# Nanobody mutations against a DUF4391 domain-containing protein from Peptoniphilus coxii

Target sequence: MFNLPKGTEIKPPKIIYKKHIYEKFKDQFTGKKRENFDEDISRVTLTHELSERSLHLPKTEEVPAIFVAQIDLKTRDYREENIIFLSKLFGQKMLLVLAFEGKYKPALYEEKLLSGEWQGEEDIDLELRGLDLKSLWENLARAIGEIIIEEGKTLQEQIQREEEKEKLKMQIRSLEKRAQREKQSKKKLELFREIKKYKKELEEM

Starting nanobody, numbered sequentially along the chain: QVQLQESGGGLVQAGGSLRLSCAASGSKVSDYDITWYRQAPGKQREWVATMYLDGELEYASSVEGRFTLSRDNAKNTVYLQMNSLKPEDTAVYYCNLKPLLTDYWGQGTQVTVSS

This is the structural model for those sequences.
């Protein structure tokens, strides 16, 4: 399954029931948030454990194990917050495989949600590269996120920098919309000054 | 607190039958997936059978057709009926409940099948 070694399979696969999630995390799943989760998620199944025992690769303090879970989706237009919640559920590194209408998409959380493209079942290939579990995890993240690491940066630093750039771009667009609608001359000028500041910051990144 | 107690193990001749029981307290057996595992000396723990929350049953190929799961909700107990027993079925059998994060395990019951 997913071209993963049979020795990594969890037998039987562990079904993570939504009713148990809601019971454990009832403060987070009130009202609309619960409805959104039910609308997006059909089934969560823990399918593989990538560990020192199962792969014969040294574990590391940062990555003591990696778990693989299949997420059966009800919609292609799922909310990323639901996937991020699932990626953190066990307090361990989680490699997620999203499934919708016979198509599959790998995803994982590293500073942000990284996801690949929708593929046919036979086309998904989670190639396991690395000399320890930390490097294995980082190589999965690089492949899934199609990340090119600038010279002298770590994976985490590169992801953080790309996220900061995206956040700044969104702030600029939000300020531009506010400035367009603002009728007070003084406030409008203040917004333009702030936009100019942030655009300069973005250029220097 | 959730506690599981297996019983019904023992010594039986090949071709014989045993019924294992897993009685739960502190939680309902109907709220979780229920799994039987077994472990022979010097071997890894082996999955035997699962009763899923929706009532679906699944068996390892080595026991399918010989072993049968059932549940009595009033007694909060799951049963594993083991028929046509073979010497290779000799092991400690464990009952397991699967909540969200941490599984619950019983202490195990010994099954010994003599040739």
């Amino acid at each position: 399954m997913f071209n993963l070694p049979k020795g990594t399979e969890i037998k039987p696969p562990k079904i993570i029931y939504k009713k148990h999630i809601y019971e454990k995390f009832k403060d987070q799943f009130t009202g609309k948030k619960r409805e959104n989760f039910d609308e997006d998620i059909s089934r969560v199944t823990l399918t593989h454990e990538l560990s020192e025992r199962s792969l014969h690769l040294p574990k590391t303090e940062e990555v003591p194990a990696i778990f693989v879970a299949q997420i059966d989706l009800k919609t292609r237009d799922y909310r990323e917050e639901n996937i991020i919640f699932l990626s953190k559920l066990f307090g361990q590194k989680m490699l997620l495989v999203l499934a919708f209408e016979g198509k599959y998409k790998p995803a994982l959380y590293e500073e942000k949600l990284l996801s690949g493209e929708w593929q046919g079942e036979e086309d998904i290939d989670l190639e396991l590269r690395g000399l320890d579990l930390k490097s294995l995890w980082e190589n999965l993240a690089r492949a899934i996120g199609e990340i090119i690491i600038e010279e002298g940066k770590t994976l985490q630093e590169q992801i953080q920098r790309e996220e900061e750039k995206e956040k700044l771009k969104m702030q600029i667009r939000s300020l531009e919309k506010r400035a367009q609608r603002e009728k007070q001359s003084k406030k409008k000028l203040e917004l333009f000054r702030e936009i100019k500041k942030y655009k300069k910051e973005l250029e220097e990144m | 607190q959730v506690q599981l107690q297996e019983s019904g193990g023992g010594l039986v001749q090949a071709g014989g039958s045993l019924r294992l029981s897993c009685a739960a307290s502190g939680s309902k057996v109907s709220d979780y997936d229920i799994t039987w595992y077994r472990q022979a000396p010097g071997k890894q723990r082996e999955w035997v059978a699962t009763m899923y929350l929706d009532g679906e049953l699944e068996y390892a190929s080595s026991v399918e057709g010989r072993f049968t799961l059932s549940r009595d909700n009033a007694k909060n107990t799951v049963y594993l009926q083991m028929n046509s027993l073979k010497p290779e079925d000799t092991a400690v059998y464990y009952c397991n409940l699967k909540p969200l994060l941490t599984d619950y395990w019983g202490q195990g019951t010994q099954v010994t099948v003599s040739s």

All structures and effects on binding were computational predictions, not measurements.

## 1. K98F

Lys98, in the nanobody's CDR3, only grazed target His20. The K98F mutant looked like an improvement in predicted binding and became the baseline.

Phe98 lay against target Lys14 and Leu46, probably providing a nonpolar surface suited to leucine and the lysine's hydrocarbon stem. Nanobody Asn96 gained a hydrogen bond to Lys14, while Pro99 and Leu100 lost their backbone bonds to it. Leu100 traded target Leu89 for Phe90, and Leu101 reached Leu46.

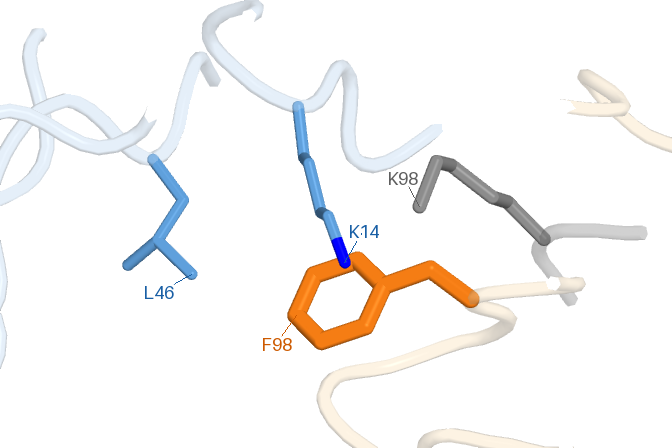
K98F beside target Lys14 and Leu46, with the old side chain gray, the new one orange and target residues blue. Throughout, dashed lines are the polar contacts of just the one model drawn; the text goes by what most predictions agree on, which may be fewer bonds.

## 2. L100R

Leu100 in CDR3 contacted target His20, Lys24 and Phe90. The L100R variant was predicted to bind far less tightly than the baseline. It could not be placed reliably, perhaps because a long, positive side chain suited neither Phe90 nor the like-charged Lys24.

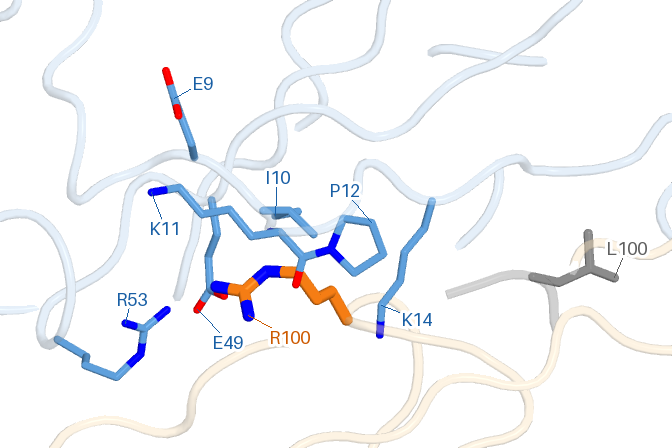
L100R laid onto the earlier pose, with target residues including Lys11, Pro12 and Lys14.

## 3. D103Q

Asp103 in CDR3 formed a salt bridge with target Lys14. In terms of predicted binding, D103Q was a large step backward. Gln103 made no stable contact and the nanobody shifted, suggesting that the negative charge had helped position this design.

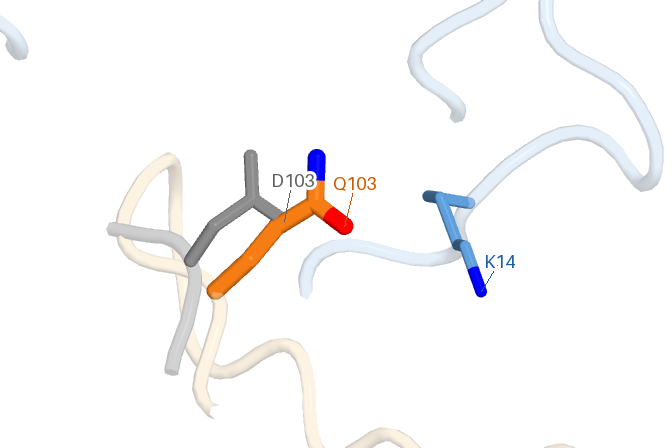
D103Q with target Lys14.

## 4. N96I

Asn96 in CDR3 was hydrogen-bonded to target Lys14. Carrying N96I, the modelled complex appeared much less stable than the baseline. No dependable binding geometry emerged. Isoleucine's side chain cannot accept a hydrogen bond, and its branching may also have fitted poorly.

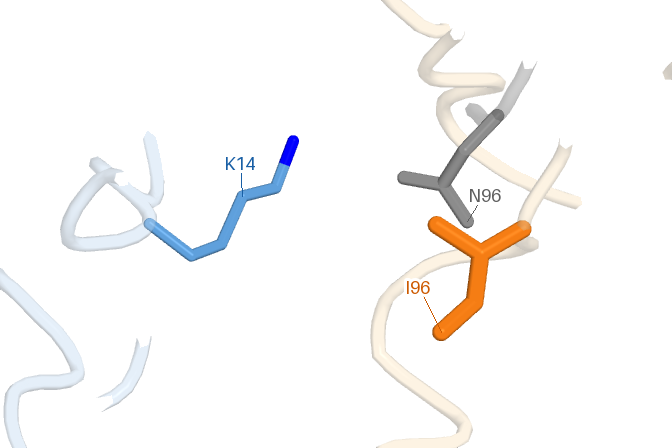
N96I with target Lys14.

## 5. F98L

Nanobody Phe98 rested against target Lys14 and Leu46. The computed effect of F98L on binding was strongly negative. The nanobody's placement became uncertain, suggesting that hydrophobicity alone could not replace the broad, flat ring.

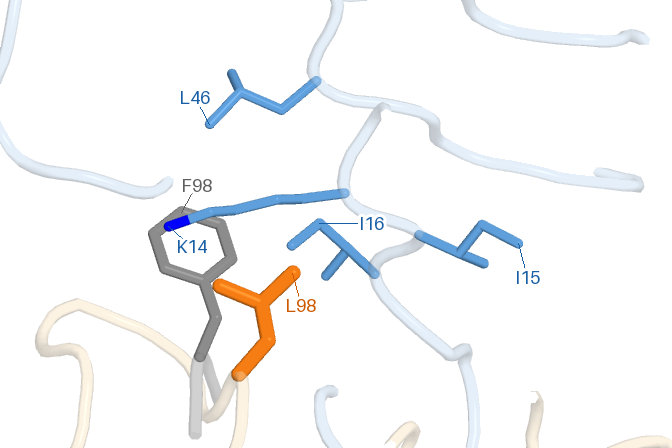
F98L with target Lys14, Ile15, Ile16 and Leu46.

## 6. L53F

Leu53 in CDR2 lay against target Tyr17. The L53F mutant looked like a step backward in the prediction. Phe53 retained that contact, made a backbone hydrogen bond to Tyr17 and reached target Lys19, so the contacts did not explain the decline.

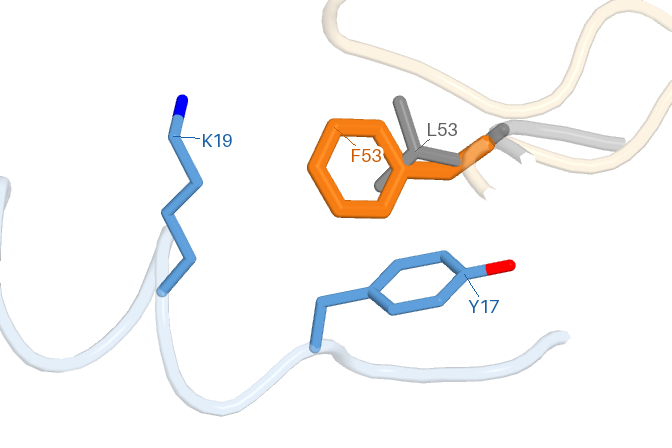
L53F with target Tyr17 and Lys19.

## 7. L53D

L53D replaced the same nanobody leucine beside target Tyr17. This variant was predicted to bind much less tightly than the baseline.

Asp53 touched and hydrogen-bonded to Tyr17 and formed a salt bridge with target Lys19, while nanobody Asp31 lost its own bridge to that lysine. One ion pair thus merely replaced another. Together with L53F, this suggested a preference for a medium-sized aliphatic side chain.

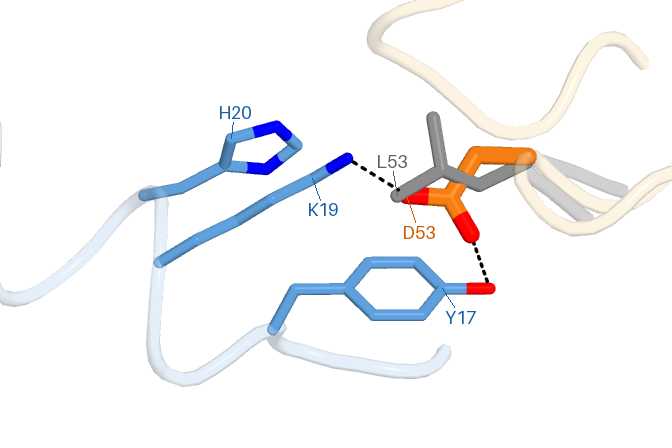
L53D with target Tyr17, Lys19 and His20.

## 8. L101M

Leu101 in CDR3 contacted target Leu46 and Phe90. For predicted binding, L101M was an improvement, and it joined K98F in the baseline.

Met101 kept both contacts and added target Ile16, Phe67 and Met94. Its longer, unbranched side chain probably reached further into this hydrophobic patch, which spans strand and loop residues.

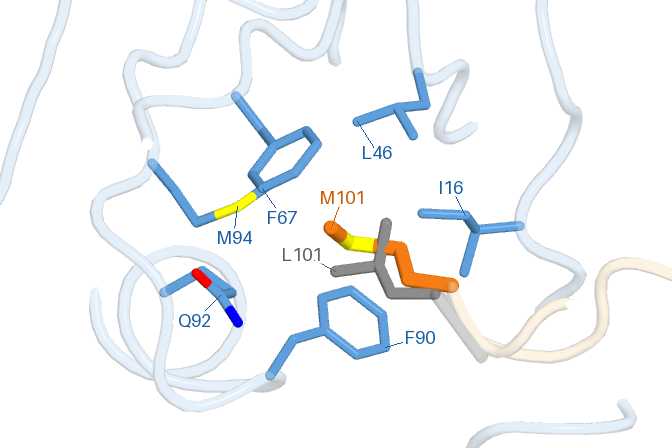
L101M with target Ile16, Leu46, Phe67, Phe90, Gln92 and Met94.

## 9. Y52W

Tyr52 in CDR2 sat against target Ile15. With Y52W, the modelled complex appeared far less stable than the baseline. It had no well-defined arrangement, possibly because the larger indole could not fit as tyrosine's ring had.

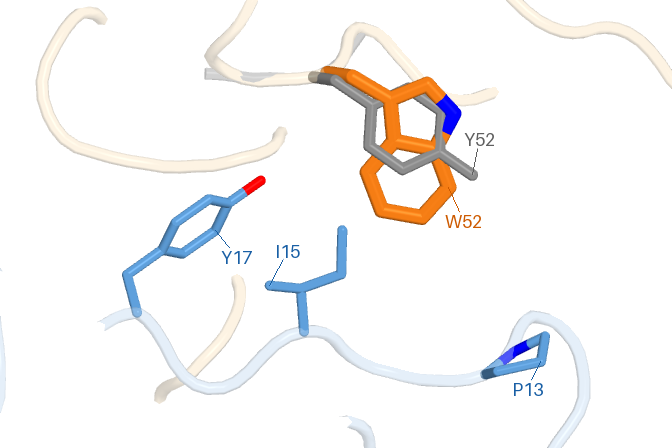
Y52W laid onto the earlier pose, with target Pro13, Ile15 and Tyr17.

## 10. D31N

Asp31 in CDR1 made a salt bridge with target Lys19 and a backbone hydrogen bond to target His20. The predicted effect of D31N on binding was roughly neutral, and the baseline retained aspartate.

Asn31 preserved only the backbone bond. The salt bridge therefore seemed dispensable, and its loss alone was unlikely to explain the L53D result.

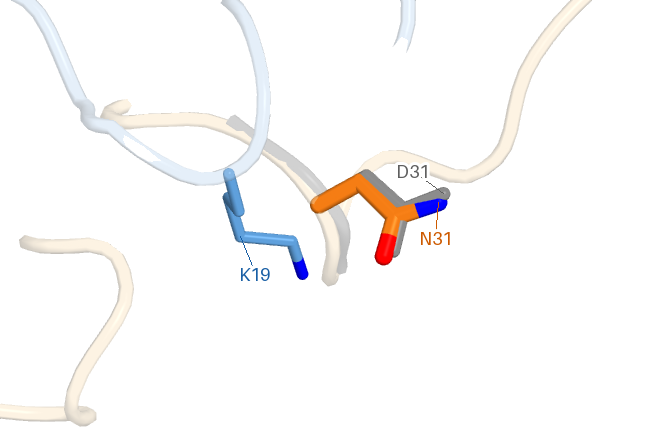
D31N with target Lys19.

## 11. D33Y

Asp33 in CDR1 both touched and hydrogen-bonded to target Tyr17. In the prediction, the D33Y mutant looked like a major setback. Its position on the target was unresolved. A bulky ring may have crowded a site suited to a short hydrogen-bond acceptor.

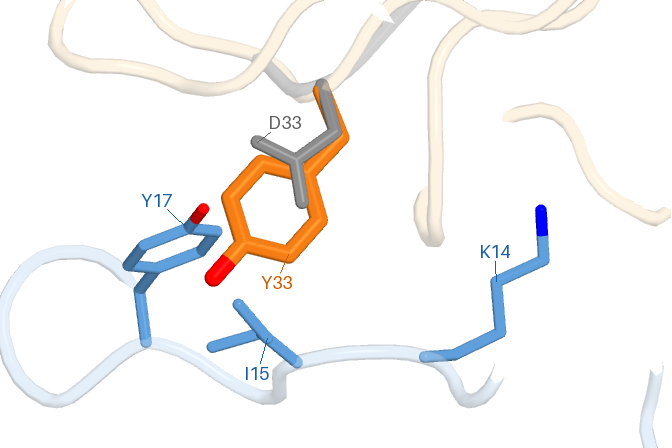
D33Y laid onto the earlier pose, with target Lys14, Ile15 and Tyr17.

## 12. N96E

N96E altered the CDR3 asparagine that hydrogen-bonded to target Lys14. The variant was expected to bind far less tightly than the baseline.

Although glutamate can pair with lysine, no reliable complex emerged. Taken with N96I, this implied that the site needed asparagine's particular combination of short reach and neutral polarity.

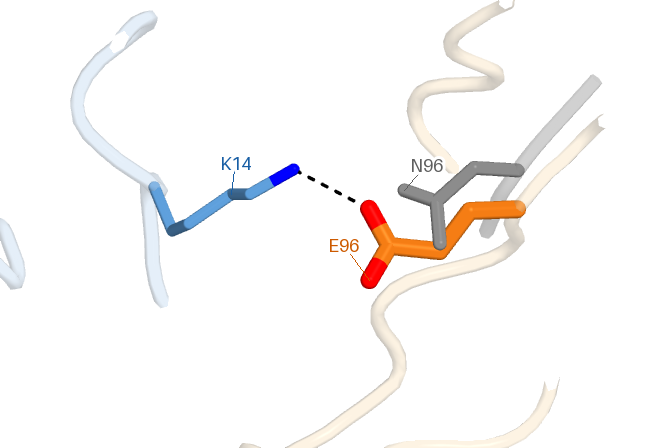
N96E with target Lys14.

## 13. L100I

In the current baseline, nanobody Leu100 contacted target His20, Ile21, Lys24 and Phe90. In terms of computed binding, L100I was a step backward.

Ile100 kept Ile21 and Lys24 but exchanged His20 and Phe90 for target Ile16 and Leu89. Nanobody framework residue Tyr37 also lost a hydrogen bond to the backbone of target Lys11. Branching closer to the main chain probably altered the fit, so shape seemed to matter alongside the nonpolar character suggested by L100R.

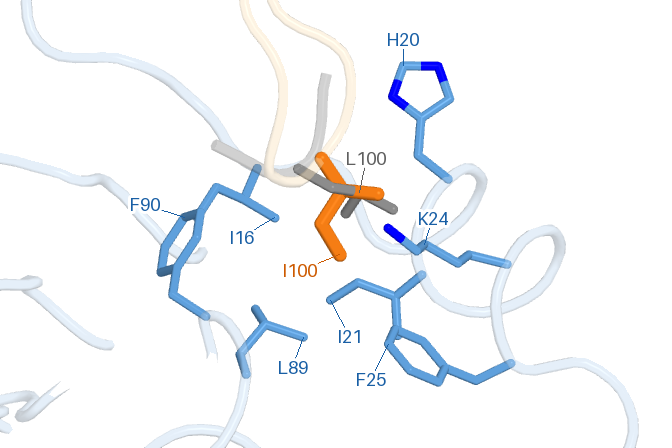
L100I with target residues including His20, Ile21, Lys24, Leu89 and Phe90.

## 14. F98Q

Nanobody Phe98 still contacted target Lys14 and Leu46. Carrying F98Q, the predicted complex appeared much less stable than the baseline. As with leucine, the binding mode was uncertain. Glutamine offered polarity but no ring, again pointing to a need for an aromatic surface.

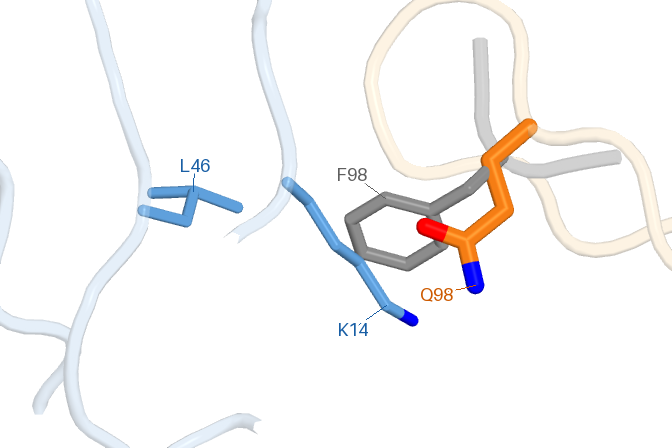
F98Q with target Lys14 and Leu46.

## 15. Y52L

Y52L replaced the CDR2 tyrosine adjoining target Ile15. Its computed effect on binding was sharply negative, and the nanobody could not be positioned with confidence. Since both a smaller and a larger side chain fared badly, the site probably depended on tyrosine's size and shape.

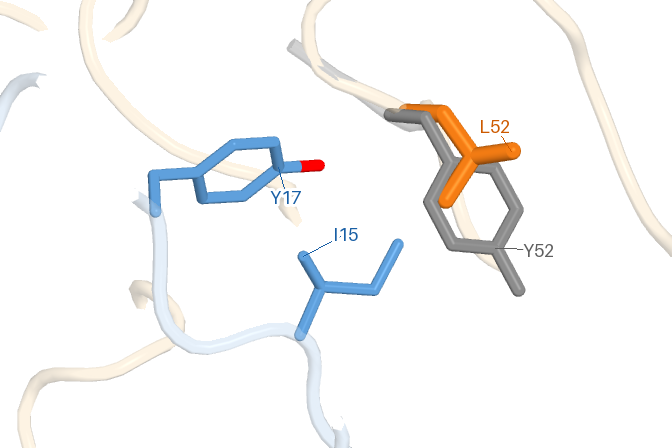
Y52L laid onto the earlier pose, with target Ile15 and Tyr17.

## 16. M101Y

Nanobody Met101 contacted target Ile16, Leu46, Phe67, Phe90 and Met94. The M101Y mutant looked like a large step backward in predicted binding.

Tyr101 retained only Phe90 from that patch, and instead touched and hydrogen-bonded to target Lys24. Nanobody Leu100 lost Phe90, while Asp103 regained a salt bridge to target Lys14 that the current baseline lacked. The rigid ring apparently could not enter the space that methionine filled, and the polar gains did not compensate.

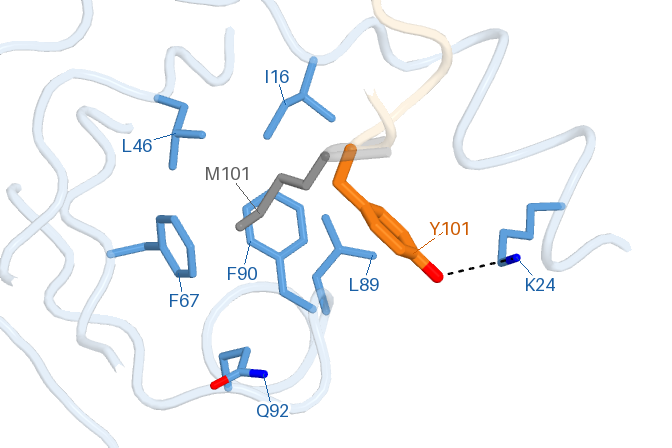
M101Y with target residues including Ile16, Lys24, Leu46, Phe67 and Phe90.

## 17. P99Y

Pro99 in CDR3 made only marginal contact with target His20. The P99Y variant was predicted to bind more tightly than the baseline and replaced it.

Tyr99 lay against His20, and nanobody Phe98 gained target Ile16, although nanobody Thr35 lost target Pro12. The benefit may have come from contact between the rings, from removing proline's backbone constraint, or from both.

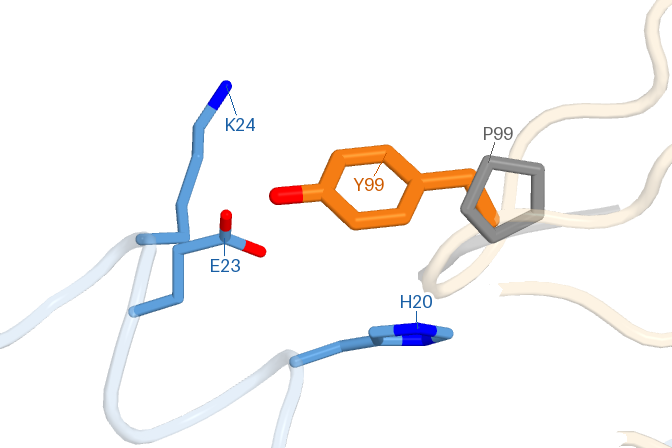
P99Y with target His20, Glu23 and Lys24.

## Final design and target preferences

The best design, K98F/P99Y/L101M, had a confidently modelled interface and was predicted to bind far better than the starting nanobody.

Final sequence: QVQLQESGGGLVQAGGSLRLSCAASGSKVSDYDITWYRQAPGKQREWVATMYLDGELEYASSVEGRFTLSRDNAKNTVYLQMNSLKPEDTAVYYCNLFYLMTDYWGQGTQVTVSS

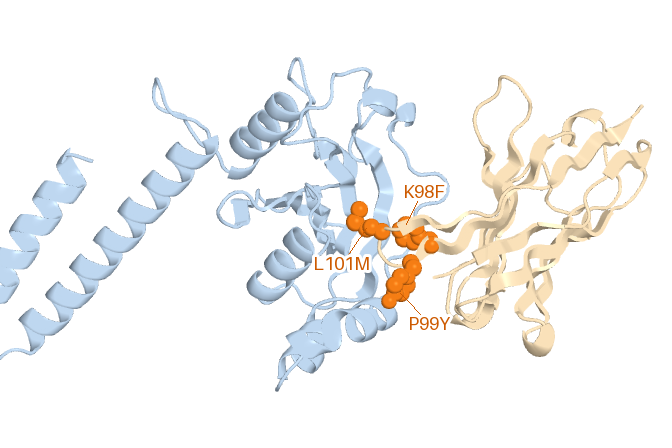
The whole final complex, with the target pale blue, the nanobody pale orange and side chains that differ from the start as orange spheres.

The predictions favored a closely fitted, largely hydrophobic CDR3. This comprised phenylalanine at 98 against target Lys14, Ile16 and Leu46; tyrosine at 99 against target His20; leucine at 100 between the target's helix and Phe90; and flexible methionine at 101 in the patch around target Leu46, Phe67 and Met94.

Target Lys14 was best served by nanobody Asn96. Nanobody Asp103 was also preferred to glutamine, although its salt bridge was absent from the final model. Along the target loop, the predictions favored nanobody Tyr52 against Ile15, and nanobody Asp33 and Leu53 against Tyr17. The charge at nanobody position 31 appeared optional. Nanobody Tyr32 contacted target His20, and Tyr37 and Trp47 contacted target Pro12, but none was varied.

The predictions disfavored charges introduced at nanobody positions 53, 96 and 100, isoleucine at 96 or 100, rings at 33, 53 and 101, and a missing ring at 98 or a resized side chain at 52. A new hydrogen bond or salt bridge did not make up for giving up a well-fitted nonpolar side chain.